Researcher: The target is the bacterial ATP synthase subunit beta, with this sequence: MGIYPAVDPLDSTSRQLDPNVVGLDHYETARAVQGMLQRYKELRDIIAILGMDELAPEDKLTVARARKIQRFLSQPFHVAEVFTGSAGKYVPLSETIRGFKMIVAGECDHLPEQAFYMVGTIDEAFEKAKKI

The starting minibinder is: SLEEEVSELYEEAQELIEEEDFEEAIEVLEELAEVEAELNREKGKLPLGQLFKMLIIFKNELGDQDDIFKEFAEKLADSGIEYVKEVAEIFLNQ

Modeller: Every structure and outcome here comes from computational prediction, with no assay behind it.

Researcher: Does the first trial, S7A/L46V, strengthen, weaken or preserve binding?

Modeller: Strengthens it, by this estimate, so both mutations enter the running best. The binder's Ser7, in helix 1, rests on target Val79, while Ala7 has no steady contact. In the binder's loop, Leu46 grazes target Tyr90 and Val91, and Val46 grazes Pro92. Binder Glu3 gains a hydrogen bond to target Tyr90 and binder Phe91 meets target Gln34, though binder Lys53 loses its bond to the target's Phe72 backbone. Smaller side chains may let the binder settle differently, but neither can be credited alone.

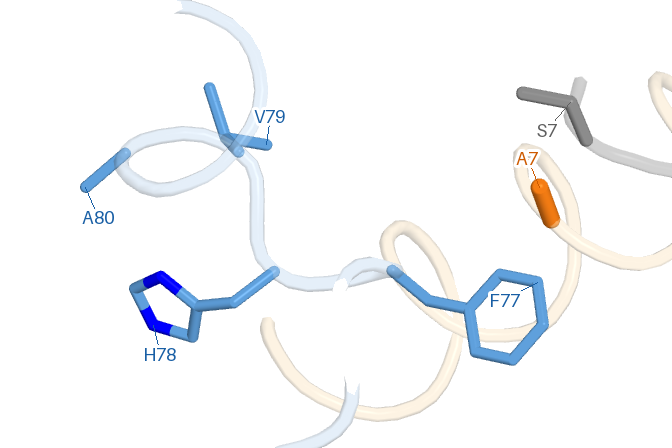
S7A beside target Phe77, His78 and Val79, with the old side chain gray, the new one orange and the target blue. These views use one predicted model apiece and draw its polar contacts as dashes; the discussion ignores those that don't recur across predictions.

Researcher: I only have budget for improvements. Does K59N/N60F qualify?

Modeller: It doesn't; predicted binding drops sharply. In binder helix 3, Lys59 lies against target Gln34, while Asn60 touches Leu37 and makes a backbone hydrogen bond to Lys41. The variant has no reliable pose, and either mutation could be responsible.

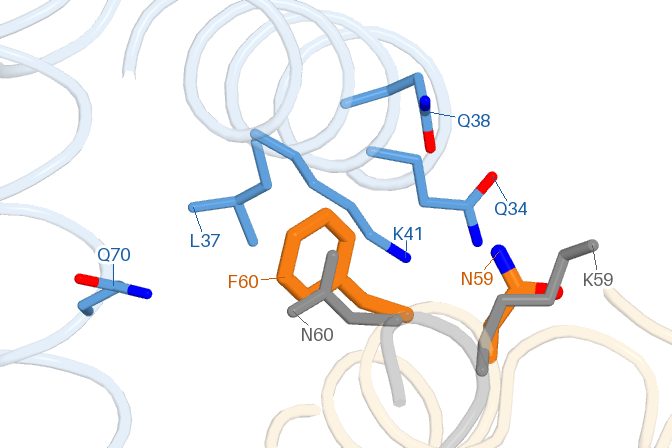
K59N/N60F near target Gln34, Leu37 and Lys41.

Researcher: True or false: M54Q strengthens binding.

Modeller: True, predicted binding improves, and Gln54 is kept. Neither methionine nor glutamine at this helix 3 position holds a target contact, so the effect appears indirect. Nearby, binder Lys45 meets target Tyr90, Val46 forms a backbone hydrogen bond with target Val91, and Leu48 reaches target Gly120.

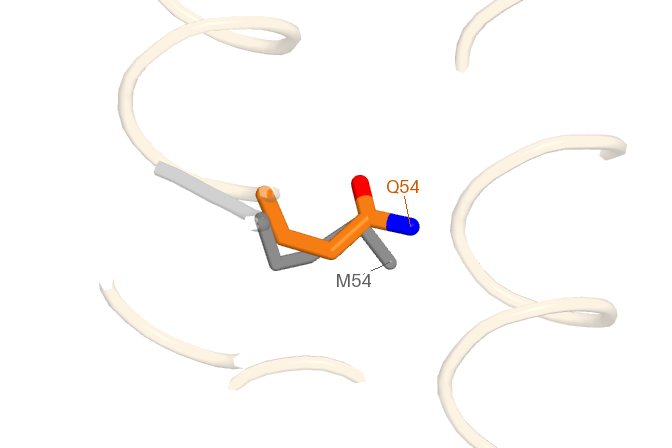
M54Q, with no target residue close enough to draw.

Researcher: Could E4F/Y83R give a tighter hold?

Modeller: No, a far looser hold is predicted, with no dependable pose. Binder Glu4, in helix 1, has no steady contact, and its loop residue Tyr83 only brushes target Leu93. Such slight contacts don't explain the loss.

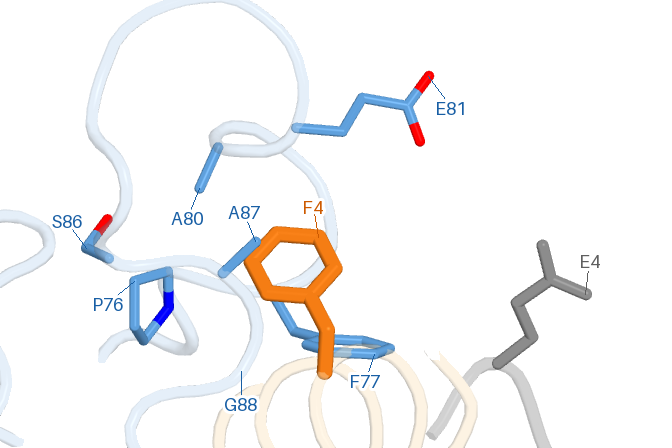
E4F laid onto the earlier pose, near target Phe77, Ala80 and Glu81.

Researcher: Is K59N by itself neutral?

Modeller: No, it's predicted to be very detrimental, leaving the binder's placement uncertain. Lysine's long chain lies against target Gln34. Asparagine is shorter, uncharged and less suited to a helix, any of which might matter in this version of the binder.

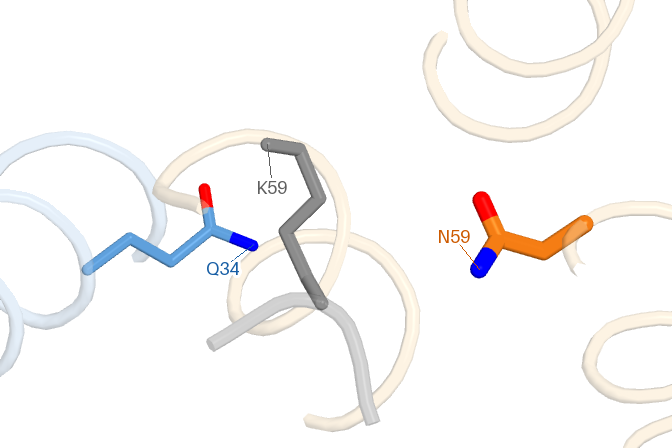
K59N laid onto the earlier pose, beside target Gln34.

Researcher: Might K45E/N60F bind more poorly?

Modeller: Yes, much poorer binding is expected, and no convincing pose emerges. The binder's loop residue Lys45 lies along target Tyr90, Val91 and Pro92 and hydrogen-bonds to the Tyr90 backbone. Glutamate reverses the charge and cannot donate such a bond from its side chain. Binder Asn60, with its backbone bond to target Lys41, is also replaced, so the cause is unresolved.

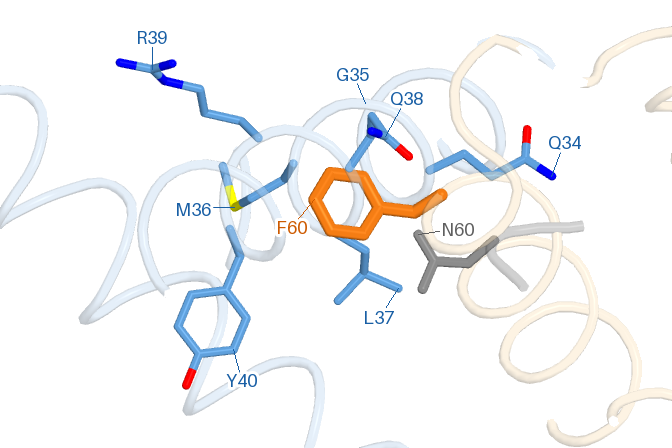
N60F laid onto the earlier pose, near target Gln34, Leu37 and Gln38.

Researcher: What's your estimate for E36Y/N60F?

Modeller: It strengthens binding, by this estimate, and both mutations are carried forward. Binder position 36, in helix 2, has no steady contact either way. Phe60 gives up the backbone bond to target Lys41 and packs against Leu37 and Lys41, whose hydrocarbon portions plausibly suit a ring.

The pose shifts. The backbone bond to target Val91 passes from binder Val46 to Gly49, and binder Lys53 gains contact with target Phe72 and a bond to the Val119 backbone. Binder Tyr10 and Leu48 lose their links to target Leu73 and Gly120, respectively. Phe60 is evidently acceptable with the right partner, though its own contribution isn't isolated.

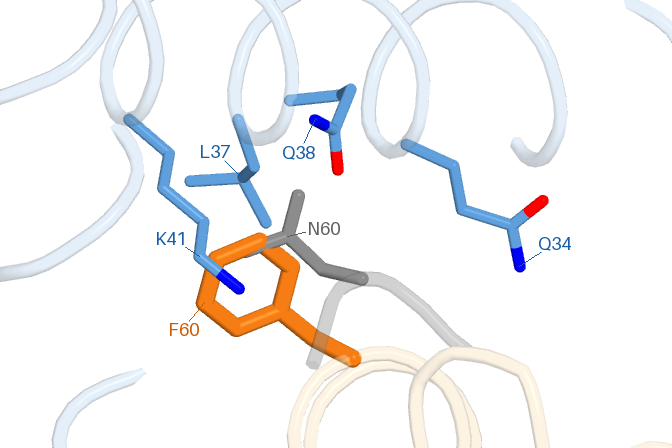
N60F beside target Leu37, Gln38 and Lys41.

Researcher: Does E11M/I56K earn a place in my budget?

Modeller: It doesn't; computed binding falls steeply and the pose is no longer trustworthy. Binder Glu11, in helix 1, touches target Phe77. Ile56, in helix 3, sits against the target's hydrophobic Val33, Leu73 and Phe100. Burying a lysine charge there is the likelier problem, though both mutations are present.

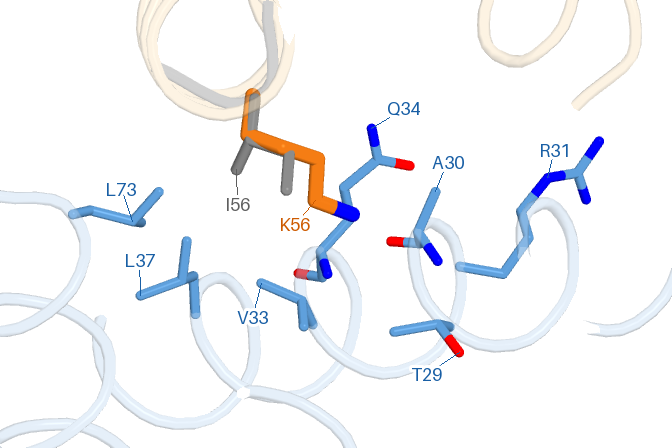
I56K laid onto the earlier pose, near target Ala30, Val33 and Leu73.

Researcher: True or false: K43D/I90M improves binding.

Modeller: False; predicted binding gets much weaker. Binder Lys43, in helix 2, skims target Tyr90, and Asp43 loses that touch. In helix 5, Ile90 contacts target His26, while Met90 reaches Tyr27 too. The pose moves, bringing binder Gln50 and Gln54 onto target Phe77. These added contacts don't account for the decline.

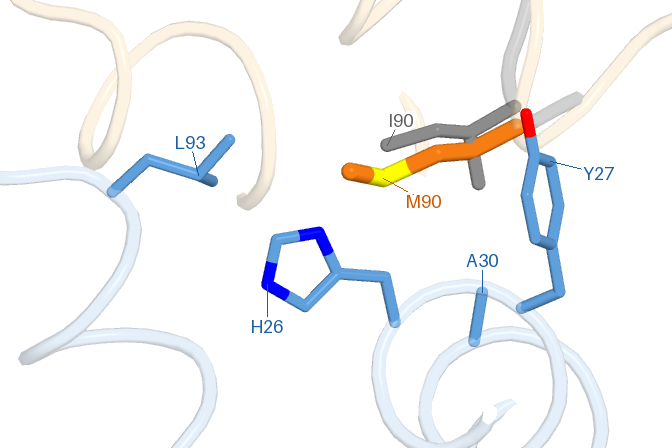
I90M near target His26, Tyr27 and Leu93.

Researcher: Could E8Y tighten the hold?

Modeller: No, the modelled hold stays similar, and the mutation isn't kept. Neither residue at this helix 1 position engages the target steadily, so the ring appears to have nothing to grip. Binder Phe91 loses touch with target Gln34 at little apparent cost.

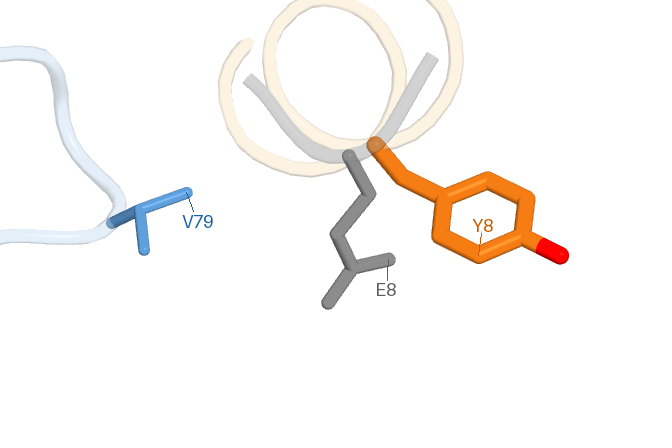
E8Y near target Val79.

Researcher: Is F52E/K85R a neutral change?

Modeller: No, it's highly detrimental in the prediction, which finds no reliable pose. Binder Phe52, in helix 3, fills a hydrophobic pocket of target Ala30, Leu93, Ile97 and Phe100, where a carboxylate would be poorly accommodated. Lys85, in helix 5, has no steady contact and arginine keeps its charge, so I suspect F52E.

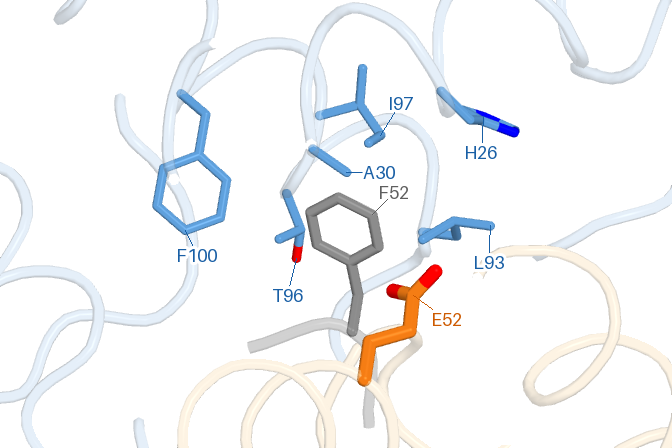
F52E laid onto the earlier pose, among target Ala30, Leu93, Ile97 and Phe100.

Researcher: Would you expect E4L/V46M to bind more poorly?

Modeller: Yes, far poorer binding is expected. Binder position 4 stays without steady contact, and position 46 only grazes target Tyr90 either way. The pose shifts, however: binder Glu3 loses its bond to Tyr90, Phe91 leaves target Gln34, and Ile56 trades target Phe100 for Ala30 and Gln34. The damage seems indirect.

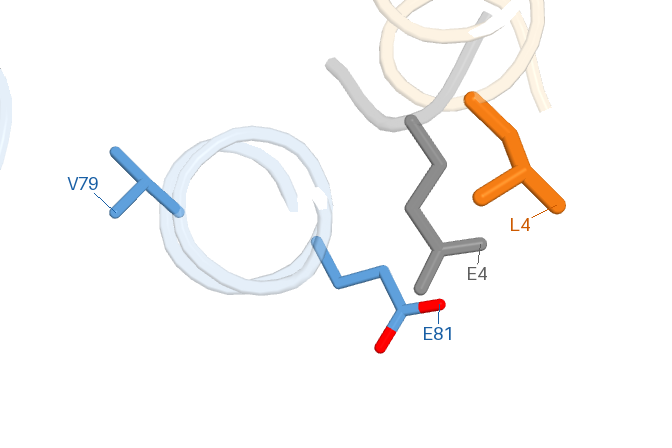
E4L near target Val79 and Glu81.

Researcher: Does Q50N/K53G strengthen, weaken or preserve binding?

Modeller: Weakens it greatly, by this estimate, with no settled pose. Both lie in binder helix 3. Gln50 merely brushes target Gln75, but Lys53 packs against Phe72, Leu73, Thr96 and Phe100 and hydrogen-bonds to the backbones of Phe72 and Val119. Glycine removes that side chain and tends to destabilize helices, making it the stronger suspect.

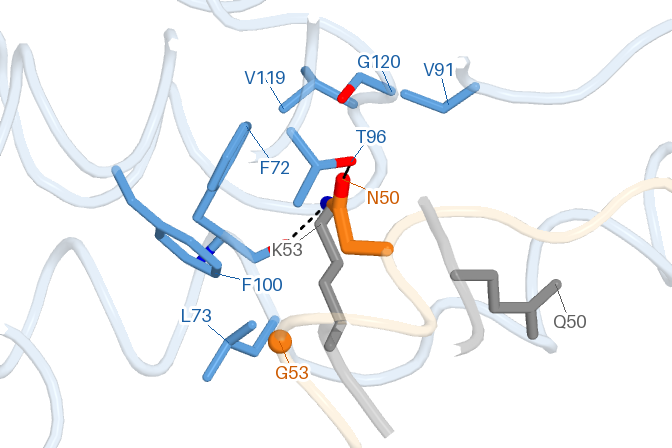
Q50N/K53G near target Phe72, Leu73, Phe100 and Val119.

Researcher: Does F52M/I90Q qualify as an improvement?

Modeller: It doesn't; predicted binding goes far down, and the placement becomes doubtful. Methionine is hydrophobic, but may fill the pocket by target Leu93 and Phe100 less well than the binder's rigid Phe52 ring. Glutamine also replaces binder Ile90 against target His26, so the effects can't be separated.

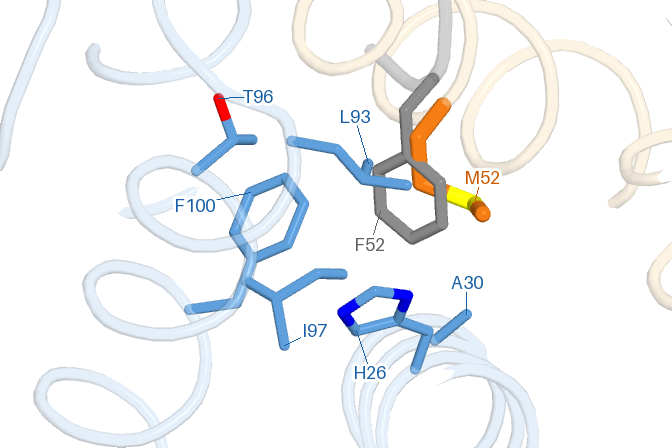
F52M among target Ala30, Leu93, Ile97 and Phe100.

Researcher: True or false: E11I/K53L strengthens binding.

Modeller: False; modelled binding is much weaker, without a credible pose. Leucine offers hydrocarbon but lacks the reach and amino group of binder Lys53. As with glycine, losing side-chain bonding to the target backbone could be the cause, although binder Glu11, against target Phe77, changes too.

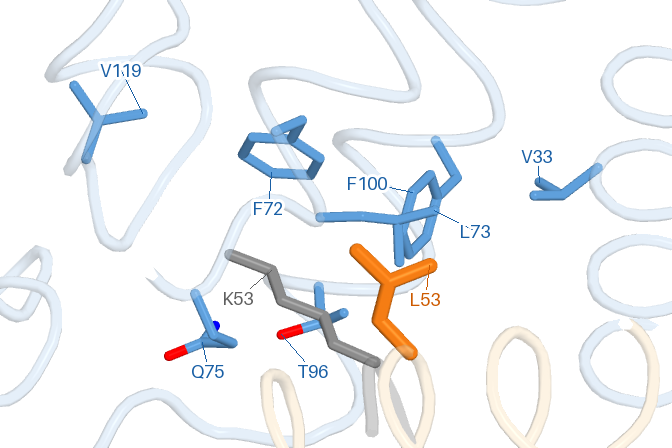
K53L laid onto the earlier pose, near target Phe72, Leu73 and Val119.

Researcher: Could E11S/E89I give a tighter hold?

Modeller: No, the predicted hold is about the same, so the running best stands. Binder Ser11 only grazes target Phe77, and position 89, in helix 5, stays without steady contact. In a shifted pose, binder Leu48 meets target Leu93, Asn93 and Gln94 engage target Tyr27, and Phe91 leaves target Gln34. Glu11 thus looks dispensable, which points further toward I56K and K53L in the earlier pairs.

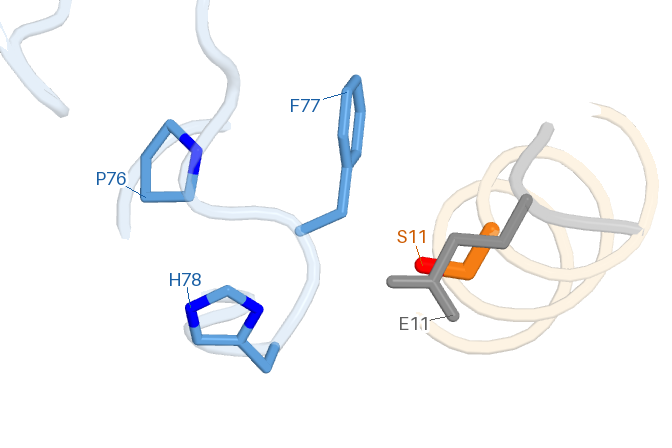
E11S near target Pro76, Phe77 and His78.

Researcher: Is I57T/K59N neutral?

Modeller: No, it's predicted to be beneficial, and both mutations are kept. In binder helix 3, Ile57 packs against target Leu73, which the smaller Thr57 just skims. Position 59 now only grazes target Gln34 as either residue. The pose shifts, and binder Tyr10 meets target Gln75, Ile56 meets Ala30, and Tyr83 meets Asn20. Binder Glu11, Ile56 and Phe91 lose target Phe77, Phe100 and Gln34, respectively. K59N alone was very costly earlier, so its effect seems to depend on its neighbours, perhaps Thr57 or Phe60.

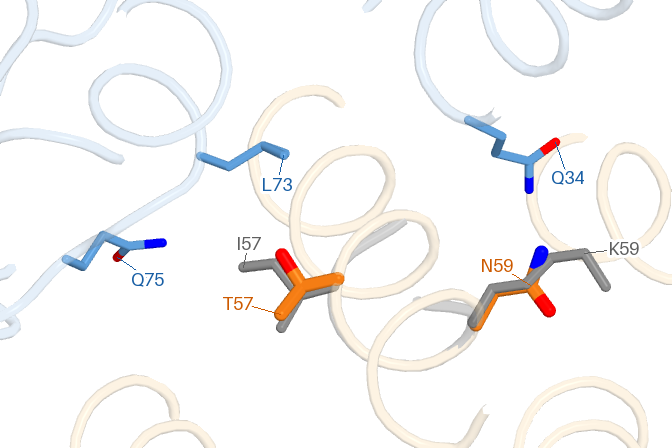
I57T/K59N near target Gln34, Leu73 and Gln75.

Researcher: Might K45Y/I56S bind more poorly?

Modeller: Yes, much poorer binding is expected. Binder Lys45 rests on target Tyr90, while Tyr45 only brushes it and Ala87. Binder Ser56 makes a backbone hydrogen bond to target Gln34 but gives up isoleucine's packing on Ala30, Val33, Gln34 and Leu73. The pose moves, and binder Tyr83 leaves target Asn20. Lost packing at either position could explain the result.

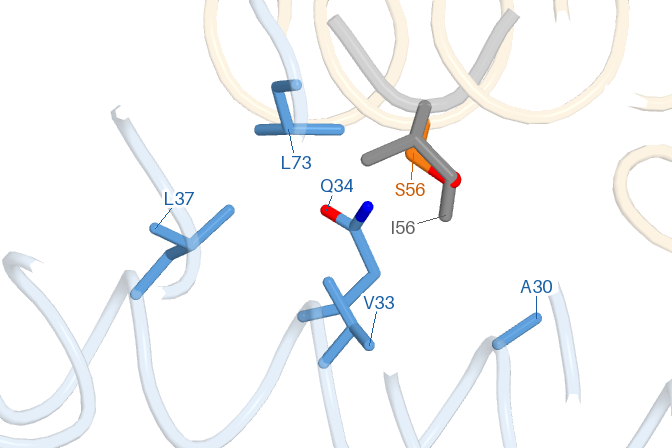
I56S near target Ala30, Val33, Gln34 and Leu73.

Researcher: Which design is best overall?

Modeller: The one carrying S7A/E36Y/L46V/M54Q/I57T/K59N/N60F. It is predicted to bind far better than the start, with a confidently modelled interface: SLEEEVAELYEEAQELIEEEDFEEAIEVLEELAEVYAELNREKGKVPLGQLFKQLITFNFELGDQDDIFKEFAEKLADSGIEYVKEVAEIFLNQ

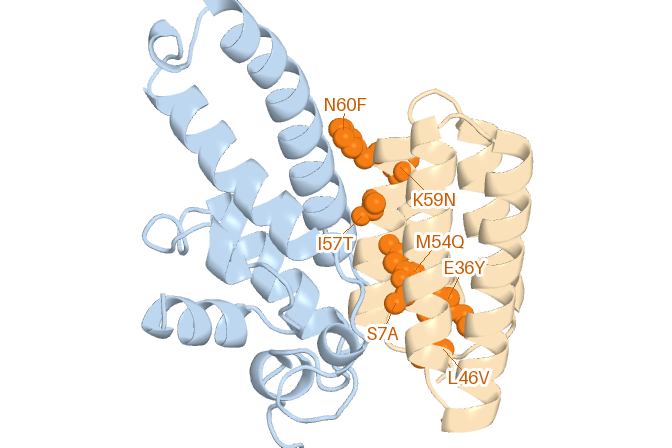
The final complex, with the target pale blue, the binder pale orange and side chains that differ from the start as orange spheres.

Researcher: What does this target want from a binder?

Modeller: The predictions favor an interface centred on binder helix 3. That means an aromatic Phe52 in the pocket of target Ala30, Leu93, Ile97 and Phe100, and a branched, hydrophobic Ile56 against Val33 and Leu73. They favor Lys53, whose long chain packs while its tip can bond to the target's Phe72 backbone. Binder Gly49 makes a backbone bond to target Val91, and Phe60, in a suitable background, covers target Leu37, Gln38 and Lys41.

Around that core, binder Glu3, Lys45 and Pro47 hold target Tyr90. Binder Tyr83 engages target Asp18 and Asn20, while Ile90 lies on Val22 and Tyr27.

The predictions argue against charged or small polar residues at binder positions 52 and 56, and against replacing Phe52, Lys53, Lys45 or Ile90, though all that evidence comes from paired mutations. Adding hydrophobic bulk at noncontacting positions 4, 8 and 89 brings no predicted gain. Peripheral changes can help, apparently by reseating the binder, but they need judging in the sequence that will carry them.